An arginine, one of several on a strongly positive face of the target, lay between a tryptophan, an aspartate and a valine of the starting binder. The target was GP68 from Comamonadaceae, possibly a single domain of it, and the binder was a 70-residue miniprotein. All structures here were computed, and every outcome was judged from the modelled interface rather than measured.

Target sequence: MRAKPATLAGMLDYDTPAIYTFLRMRIPGLLSTEGAVGIGWKRGGVLVAGAVFEQHNGRTVWAHVAIDAPLSRRFLRAFLDYPFAVCAVDALRGYVLASNTRLRALARRLGAVEEAVLAGAARDGGDVVVCTLWRGNLKHDTLAQH

Starting binder, the first baseline: DDDDDYKARLIIITINGKRKRVDVYKKGWDIYYILDGETYSVDVVYPKDVVKELYLEYGFDRVEEIRRLR

Folding the sequences together gives this model.
Amino acid sequence: MRAKPATLAGMLDYDTPAIYTFLRMRIPGLLSTEGAVGIGWKRGGVLVAGAVFEQHNGRTVWAHVAIDAPLSRRFLRAFLDYPFAVCAVDALRGYVLASNTRLRALARRLGAVEEAVLAGAARDGGDVVVCTLWRGNLKHDTLAQH
Amino acid sequence: DDDDDYKARLIIITINGKRKRVDVYKKGWDIYYILDGETYSVDVVYPKDVVKELYLEYGFDRVEEIRRLR
Repeated sequence: MRAKPATLAGMLDYDTPAIYTFLRMRIPGLLSTEGAVGIGWKRGGVLVAGAVFEQHNGRTVWAHVAIDAPLSRRFLRAFLDYPFAVCAVDALRGYVLASNTRLRALARRLGAVEEAVLAGAARDGGDVVVCTLWRGNLKHDTLAQH
Repeated sequence: DDDDDYKARLIIITINGKRKRVDVYKKGWDIYYILDGETYSVDVVYPKDVVKELYLEYGFDRVEEIRRLR
């Protein structure tokens, strides 16, 4: 089978300050954390998805992520590889707006659980969900390769 | 025990006045499509996002049909 790449293939980006700027437009009140690691996805020189990973304590790392549609398969792989292959933590955690049904559905498809609901924590008065993805529950076949 | 692929979408588009059939397949987290007998990988996670990638790649005139198969 011959597979041809799409013409407008994206690329990974590691400019953490720029990724924070991208995220702040989508996650009001997000603060920069010293030592955070950013992973972004660019198409045509423009960030269309991004994550910052912070508060790595040896067992958990927290991510803040925003994803414009469509979600890149390569970005998803990089997003999961950092916590579980590079950091080798037991869990990835993140805050997700309760109204962000796409991200919540993606998290569940990946094997995450909604560990907590923070009532009224969003700027607009909506809820915030704590999504927790344990390494042992990850449902993404790229991390099963040796 | 890899998942077998399955056909997720049928898309009918018009490119330069010619009607084209695009068959979209999914295998696990990977998406590919067949157009004019050739297989193409596409860097999306969801079959429903393929039509936007087709527009970016080919600049098609219009979408005539999108049929969800799974």

That arginine was the target's Arg73. Nearby leucines offered a nonpolar patch, bordered by the target's Arg102 and Arg109.

The first variant changed binder Lys26 to Tyr, Asp30 to Gln, Thr39 to Glu and Glu57 to Pro. The old residues had respectively sat near target Arg109, paired with Arg73, rested on Met1 and grazed Leu8. A large loss of binding was predicted, with no reliable placement of the binder. Removing a salt bridge or putting proline in a helix could each have hurt.

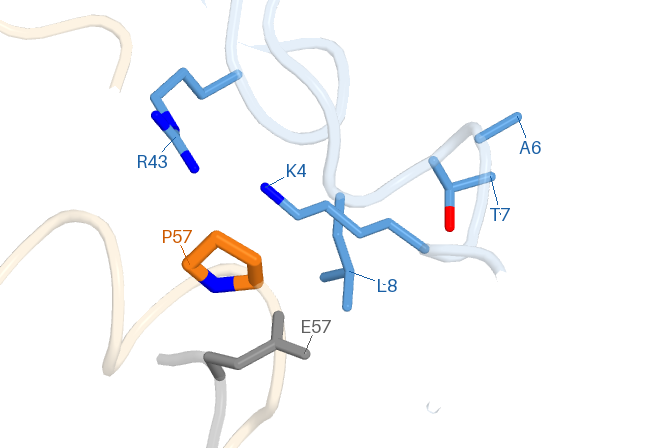
Glu57 to Pro near target Leu8 and Arg43, with the old side chain gray, the new one orange and target residues blue. Throughout, dashed lines are the polar contacts of just the one model drawn; the text counts only contacts that most of the models share.

Next came Asp30 to Glu, Ser41 to His, Asp43 to Leu and Val45 to His. Asp30 and Val45 had contacted target Arg73, Ser41 had brushed the target's N-terminal loop, and Asp43 had hydrogen-bonded to target Ser72 and the backbone of Arg73 and Arg74. This was expected to be a far weaker binder. No credible complex emerged, perhaps partly because leucine's side chain cannot accept hydrogen bonds.

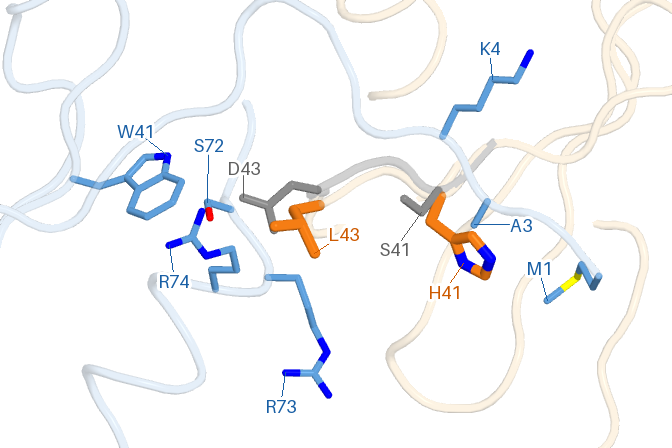
Asp43 to Leu and Ser41 to His, overlaid on the earlier pose, with target Lys4, Ser72, Arg73 and Arg74.

Lys26 to Asp, tried alone, reversed a charge on the second strand beside target Arg109. It was predicted to impair binding severely. The binder no longer docked convincingly, despite the apparent charge match, and the contacts did not explain why.

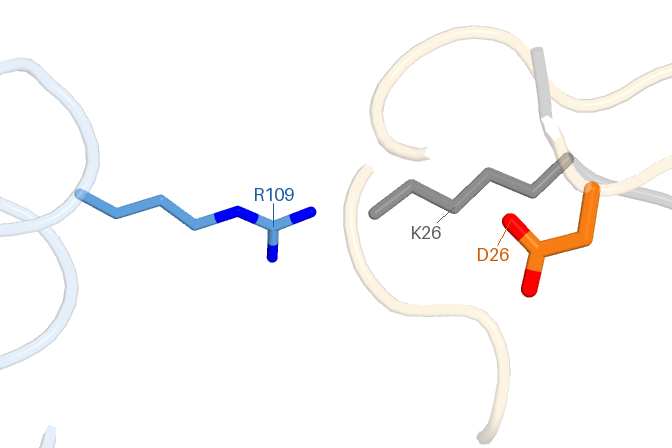
Lys26 to Asp beside target Arg109.

Another variant combined Ser41 to Lys, Val45 to Ile, Glu53 to Leu and Glu57 to Arg. Ser41 and Glu57 had made only glancing contacts, Val45 had lain against target Leu71 and Arg73, and Glu53 had formed a salt bridge with target Arg43. The result was a predicted loss. Ile45 reached target Leu76 and Leu106, and Lys41 made backbone hydrogen bonds, but losing the Arg43 bridge and adding positive charge may have outweighed them.

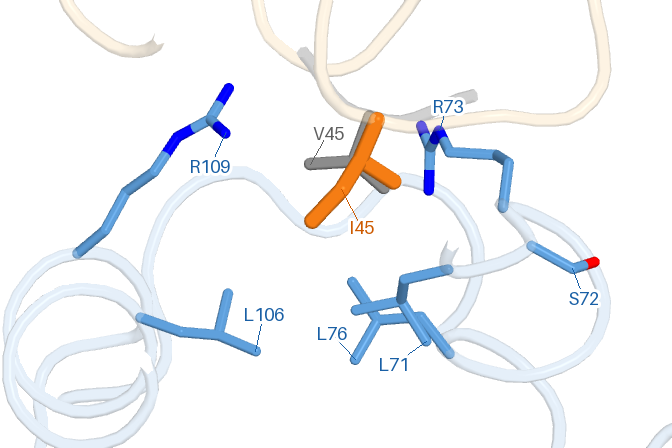
Val45 to Ile among target Leu71, Arg73, Leu76 and Leu106.

Lys48 to Glu altered a helix residue that had faced the like charge of target Arg102. This variant was expected to be a stronger binder and became the baseline. Glu48 formed a salt bridge with Arg102, as did neighboring Asp49, while binder Tyr46 settled against the same arginine. Turning repulsion into attraction probably drew this region together.

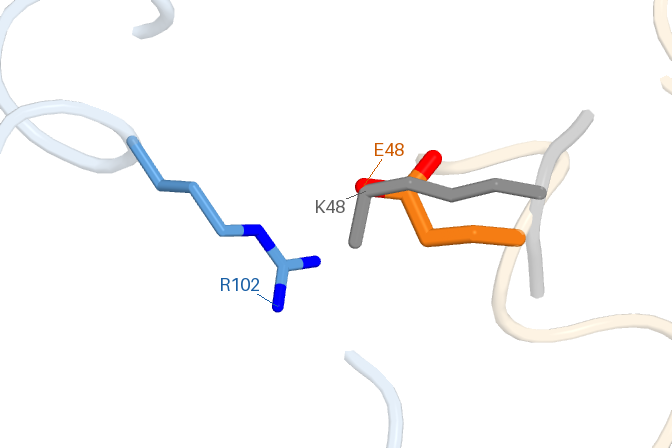
Lys48 to Glu beside target Arg102.

On that baseline came Lys26 to Tyr, Trp29 to Glu, Ser41 to Asp and Tyr46 to Asp. Lys26 had neighbored target Arg109, Trp29 had covered Leu106, Arg109 and Leu110, Ser41 had skimmed Lys4, and Tyr46 had rested on Leu71 and Arg102. Predicted binding fell sharply, leaving no dependable pose. Acids were probably poor replacements for rings that covered leucines.

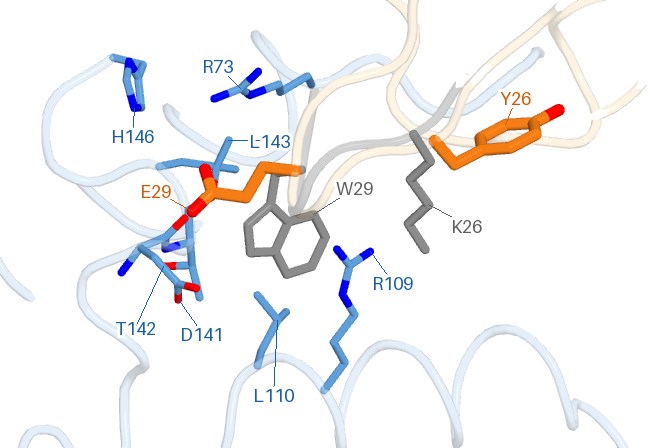
Trp29 to Glu and Lys26 to Tyr, overlaid on the earlier pose, near target Arg73, Arg109 and Leu110.

Glu53 to Gln kept the shape of the helix residue paired with target Arg43 but removed its charge. A loss was predicted. Gln53 only brushed Arg43, suggesting that the charge itself mattered.

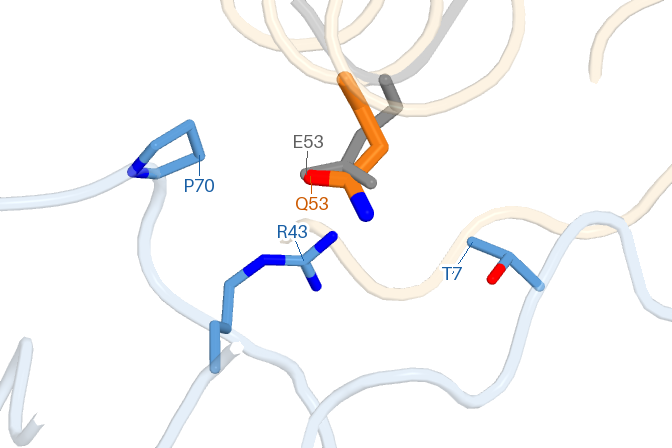
Glu53 to Gln with target Thr7, Arg43 and Pro70.

Gly28 to Met, Tyr33 to His, Glu48 to Asp and Glu57 to Leu were then tried together. Gly28's backbone had hydrogen-bonded to target Arg109, Tyr33 had no lasting contact, Glu48 had bridged to Arg102, and Glu57 had touched Ala6. The combination was expected to bind much more weakly. Met28 lost the hydrogen bond and the shorter Asp48 scarcely reached Arg102, either of which might have contributed.

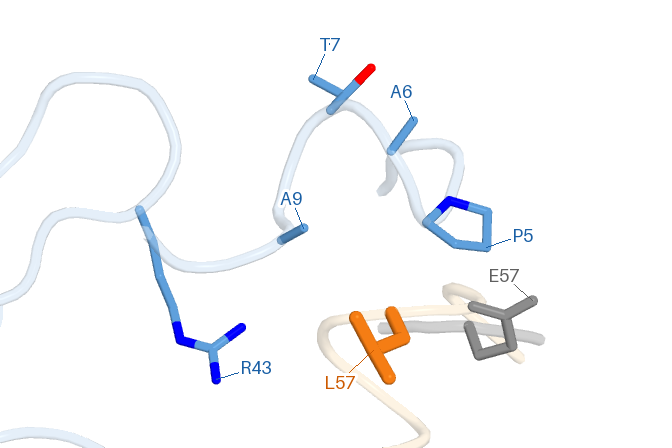
Glu57 to Leu near target Pro5, Ala6 and Arg43.

Glu53 to Lys put a positive charge in place of target Arg43's partner. The predicted loss was large, and the binder found no settled position. Repulsion would explain why lysine fared worse than neutral glutamine.

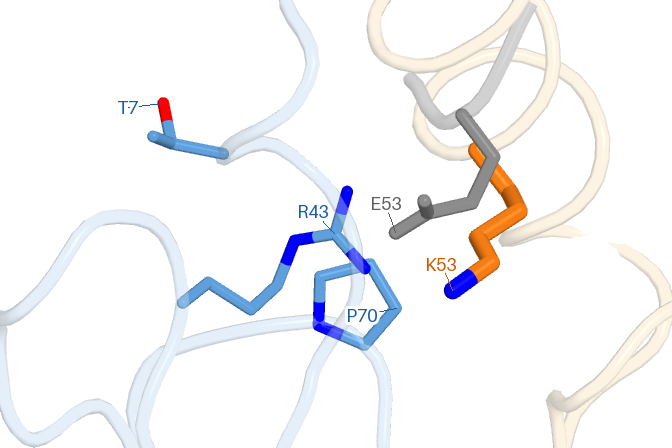
Glu53 to Lys with target Arg43 and Pro70.

The next set was Asp1 to Glu, Ser41 to Ala, Tyr46 to Arg and Glu48 to Asp. Asp1 and Ser41 had little or no contact, whereas Tyr46 and Glu48 had both engaged target Arg102. These substitutions were predicted to impair binding greatly, and no trustworthy complex formed. Placing an arginine beside Arg102 while shortening its acidic partner was a plausible cause.

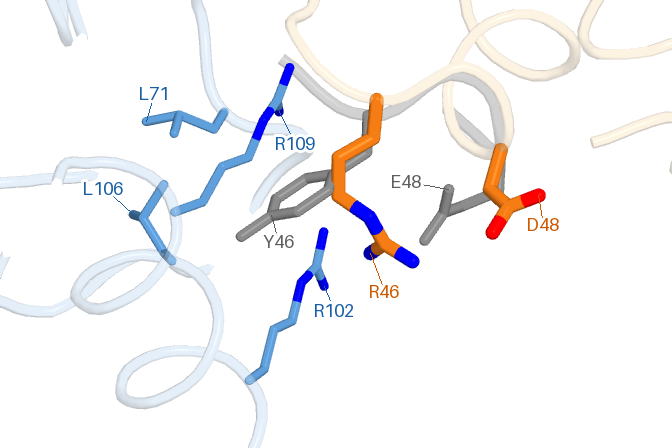
Tyr46 to Arg and Glu48 to Asp near target Leu71, Arg102 and Leu106.

Then came Asp30 to Gly, Val42 to Ala, Val44 to Ile and Glu57 to Arg. Asp30 had paired with target Arg73, Glu57 had touched Ala6, and the valines had contributed little contact. Predicted binding was essentially unchanged, so the baseline stayed. The binder shifted, bringing Ile15, Val45 and Leu56 against target Met1, Leu106 and Pro70 respectively, which may have offset the missing salt bridge.

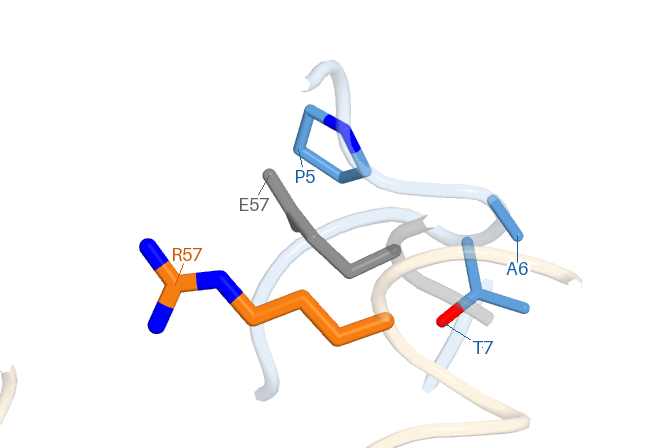
Glu57 to Arg near target Pro5, Ala6 and Thr7.

Tyr46 to Asp, now on its own, replaced the loop ring lying on target Leu71 and Arg102. This was expected to be a weaker binder. Asp46 bridged to Arg102, but Glu48 lost its own bridge there, so the variant apparently gave up packing merely to exchange one acidic partner for another.

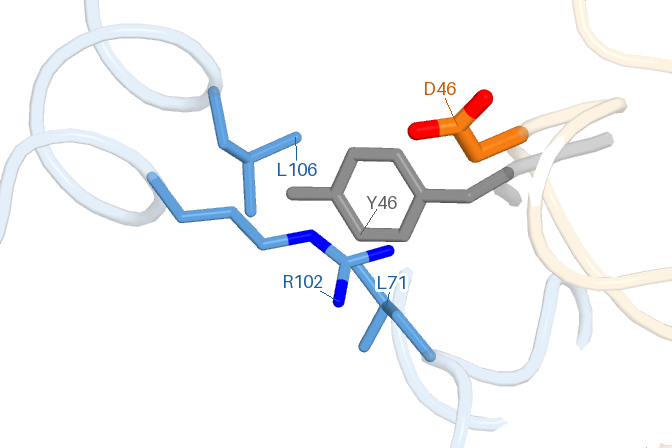
Tyr46 to Asp with target Leu71, Arg102 and Leu106.

Asp1 to Tyr, Thr39 to Trp, Asp43 to Leu and Lys52 to Leu followed. Asp1 had been free, Thr39 had grazed target Arg2, Asp43 had bonded to the Ser72 to Arg74 stretch, and Lys52 had leaned on Pro70. A steep predicted loss resulted, without a reliable pose. Suspicion again fell on Leu43, although it was never tested alone.

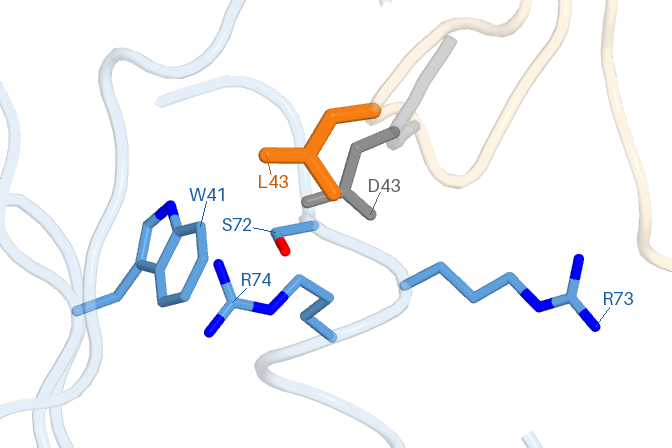
Asp43 to Leu, overlaid on the earlier pose, with target Ser72, Arg73 and Arg74.

Another variant carried Trp29 to Lys, Glu53 to Gln, Leu56 to Tyr and Glu57 to Met. Trp29 had covered target Leu106 and Leu110, Glu53 and more faintly Leu56 had met Arg43, and Glu57 had touched Ala6. It was expected to be a much weaker binder and could not be placed convincingly. Gln53 had already proved costly, and trading the tryptophan for a positive charge near target Arg109 probably added to that.

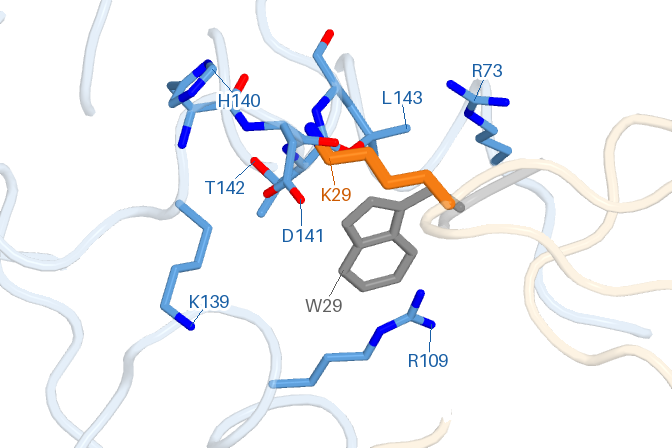
Trp29 to Lys, overlaid on the earlier pose, near target Arg73, Arg109 and His140.

Lys26 to Ile, Glu38 to Ser, Val42 to Thr and Val45 to Ile came next. Lys26 had sat by target Arg109, Glu38 and Val42 had no stable contacts, and Val45 had touched target Leu71, Arg73 and Leu76. Binding was predicted to suffer heavily. Ile26 made no lasting contact and Ile45 missed Leu76, but such modest changes did not account for the size of the loss.

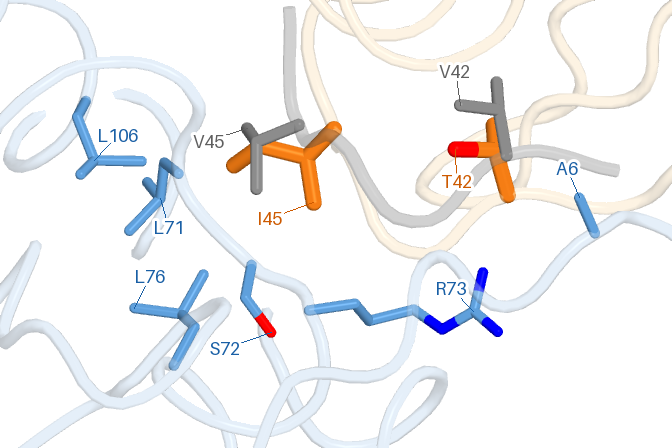
Val45 to Ile and Val42 to Thr near target Leu71, Arg73 and Leu76.

Leu10 to Glu, Lys26 to Arg, Tyr46 to Phe and Leu56 to Glu were also combined. Leu10 had no stable contact, Lys26 had been close to target Arg109, Tyr46 had lain on Leu71 and Arg102, and Leu56 had brushed Arg43. This brought a predicted gain and a new baseline. Phe46 also reached target Leu106, Arg26 packed against Arg109 despite their like charges, and binder Asp2 paired with target Arg108. Better packing and a more negative binder may both have helped, though no substitution could be credited separately.

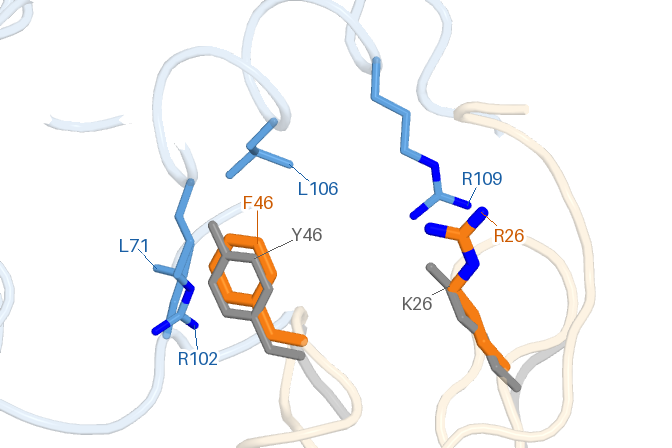
Tyr46 to Phe and Lys26 to Arg with target Leu71, Arg102, Leu106 and Arg109.

That design, carrying Glu10, Arg26, Phe46, Glu48 and Glu56, was the best overall. Its interface was modelled with confidence, and it was expected to bind far more strongly than the start.

Final binder: DDDDDYKAREIIITINGKRKRVDVYRKGWDIYYILDGETYSVDVVFPEDVVKELYEEYGFDRVEEIRRLR

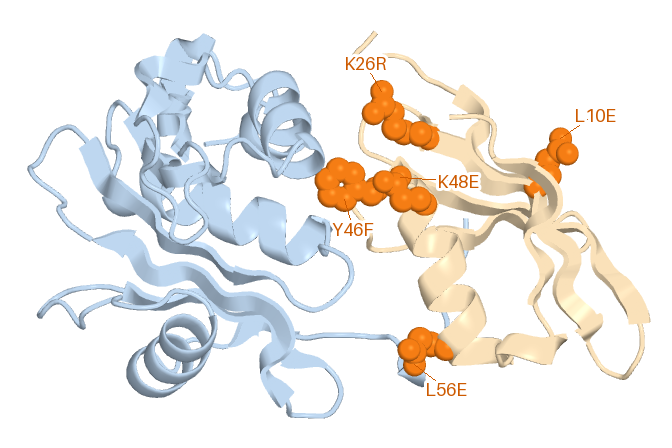
The final complex, with the target pale blue, the binder pale orange and the changed side chains as orange spheres.

The predictions favored a binder that covered the target's leucines and met its arginines with well-placed acids. Glutamates at binder positions 48 and 53, facing target Arg102 and Arg43, had the clearest support. An aromatic ring at 46, alongside Val45, suited the patch around target Leu71 and Leu106. Trp29 and the hydrogen-bonding Asp43 also looked worth keeping, though each was only replaced alongside other residues, while Asp30's bridge to target Arg73 appeared more dispensable. The predictions disfavored lysine at 48 or 53 and charged replacements for the rings. They also warned against matching charges blindly: beside target Arg109, binder position 26 fared best as lysine or arginine, and aspartate there brought a large predicted loss.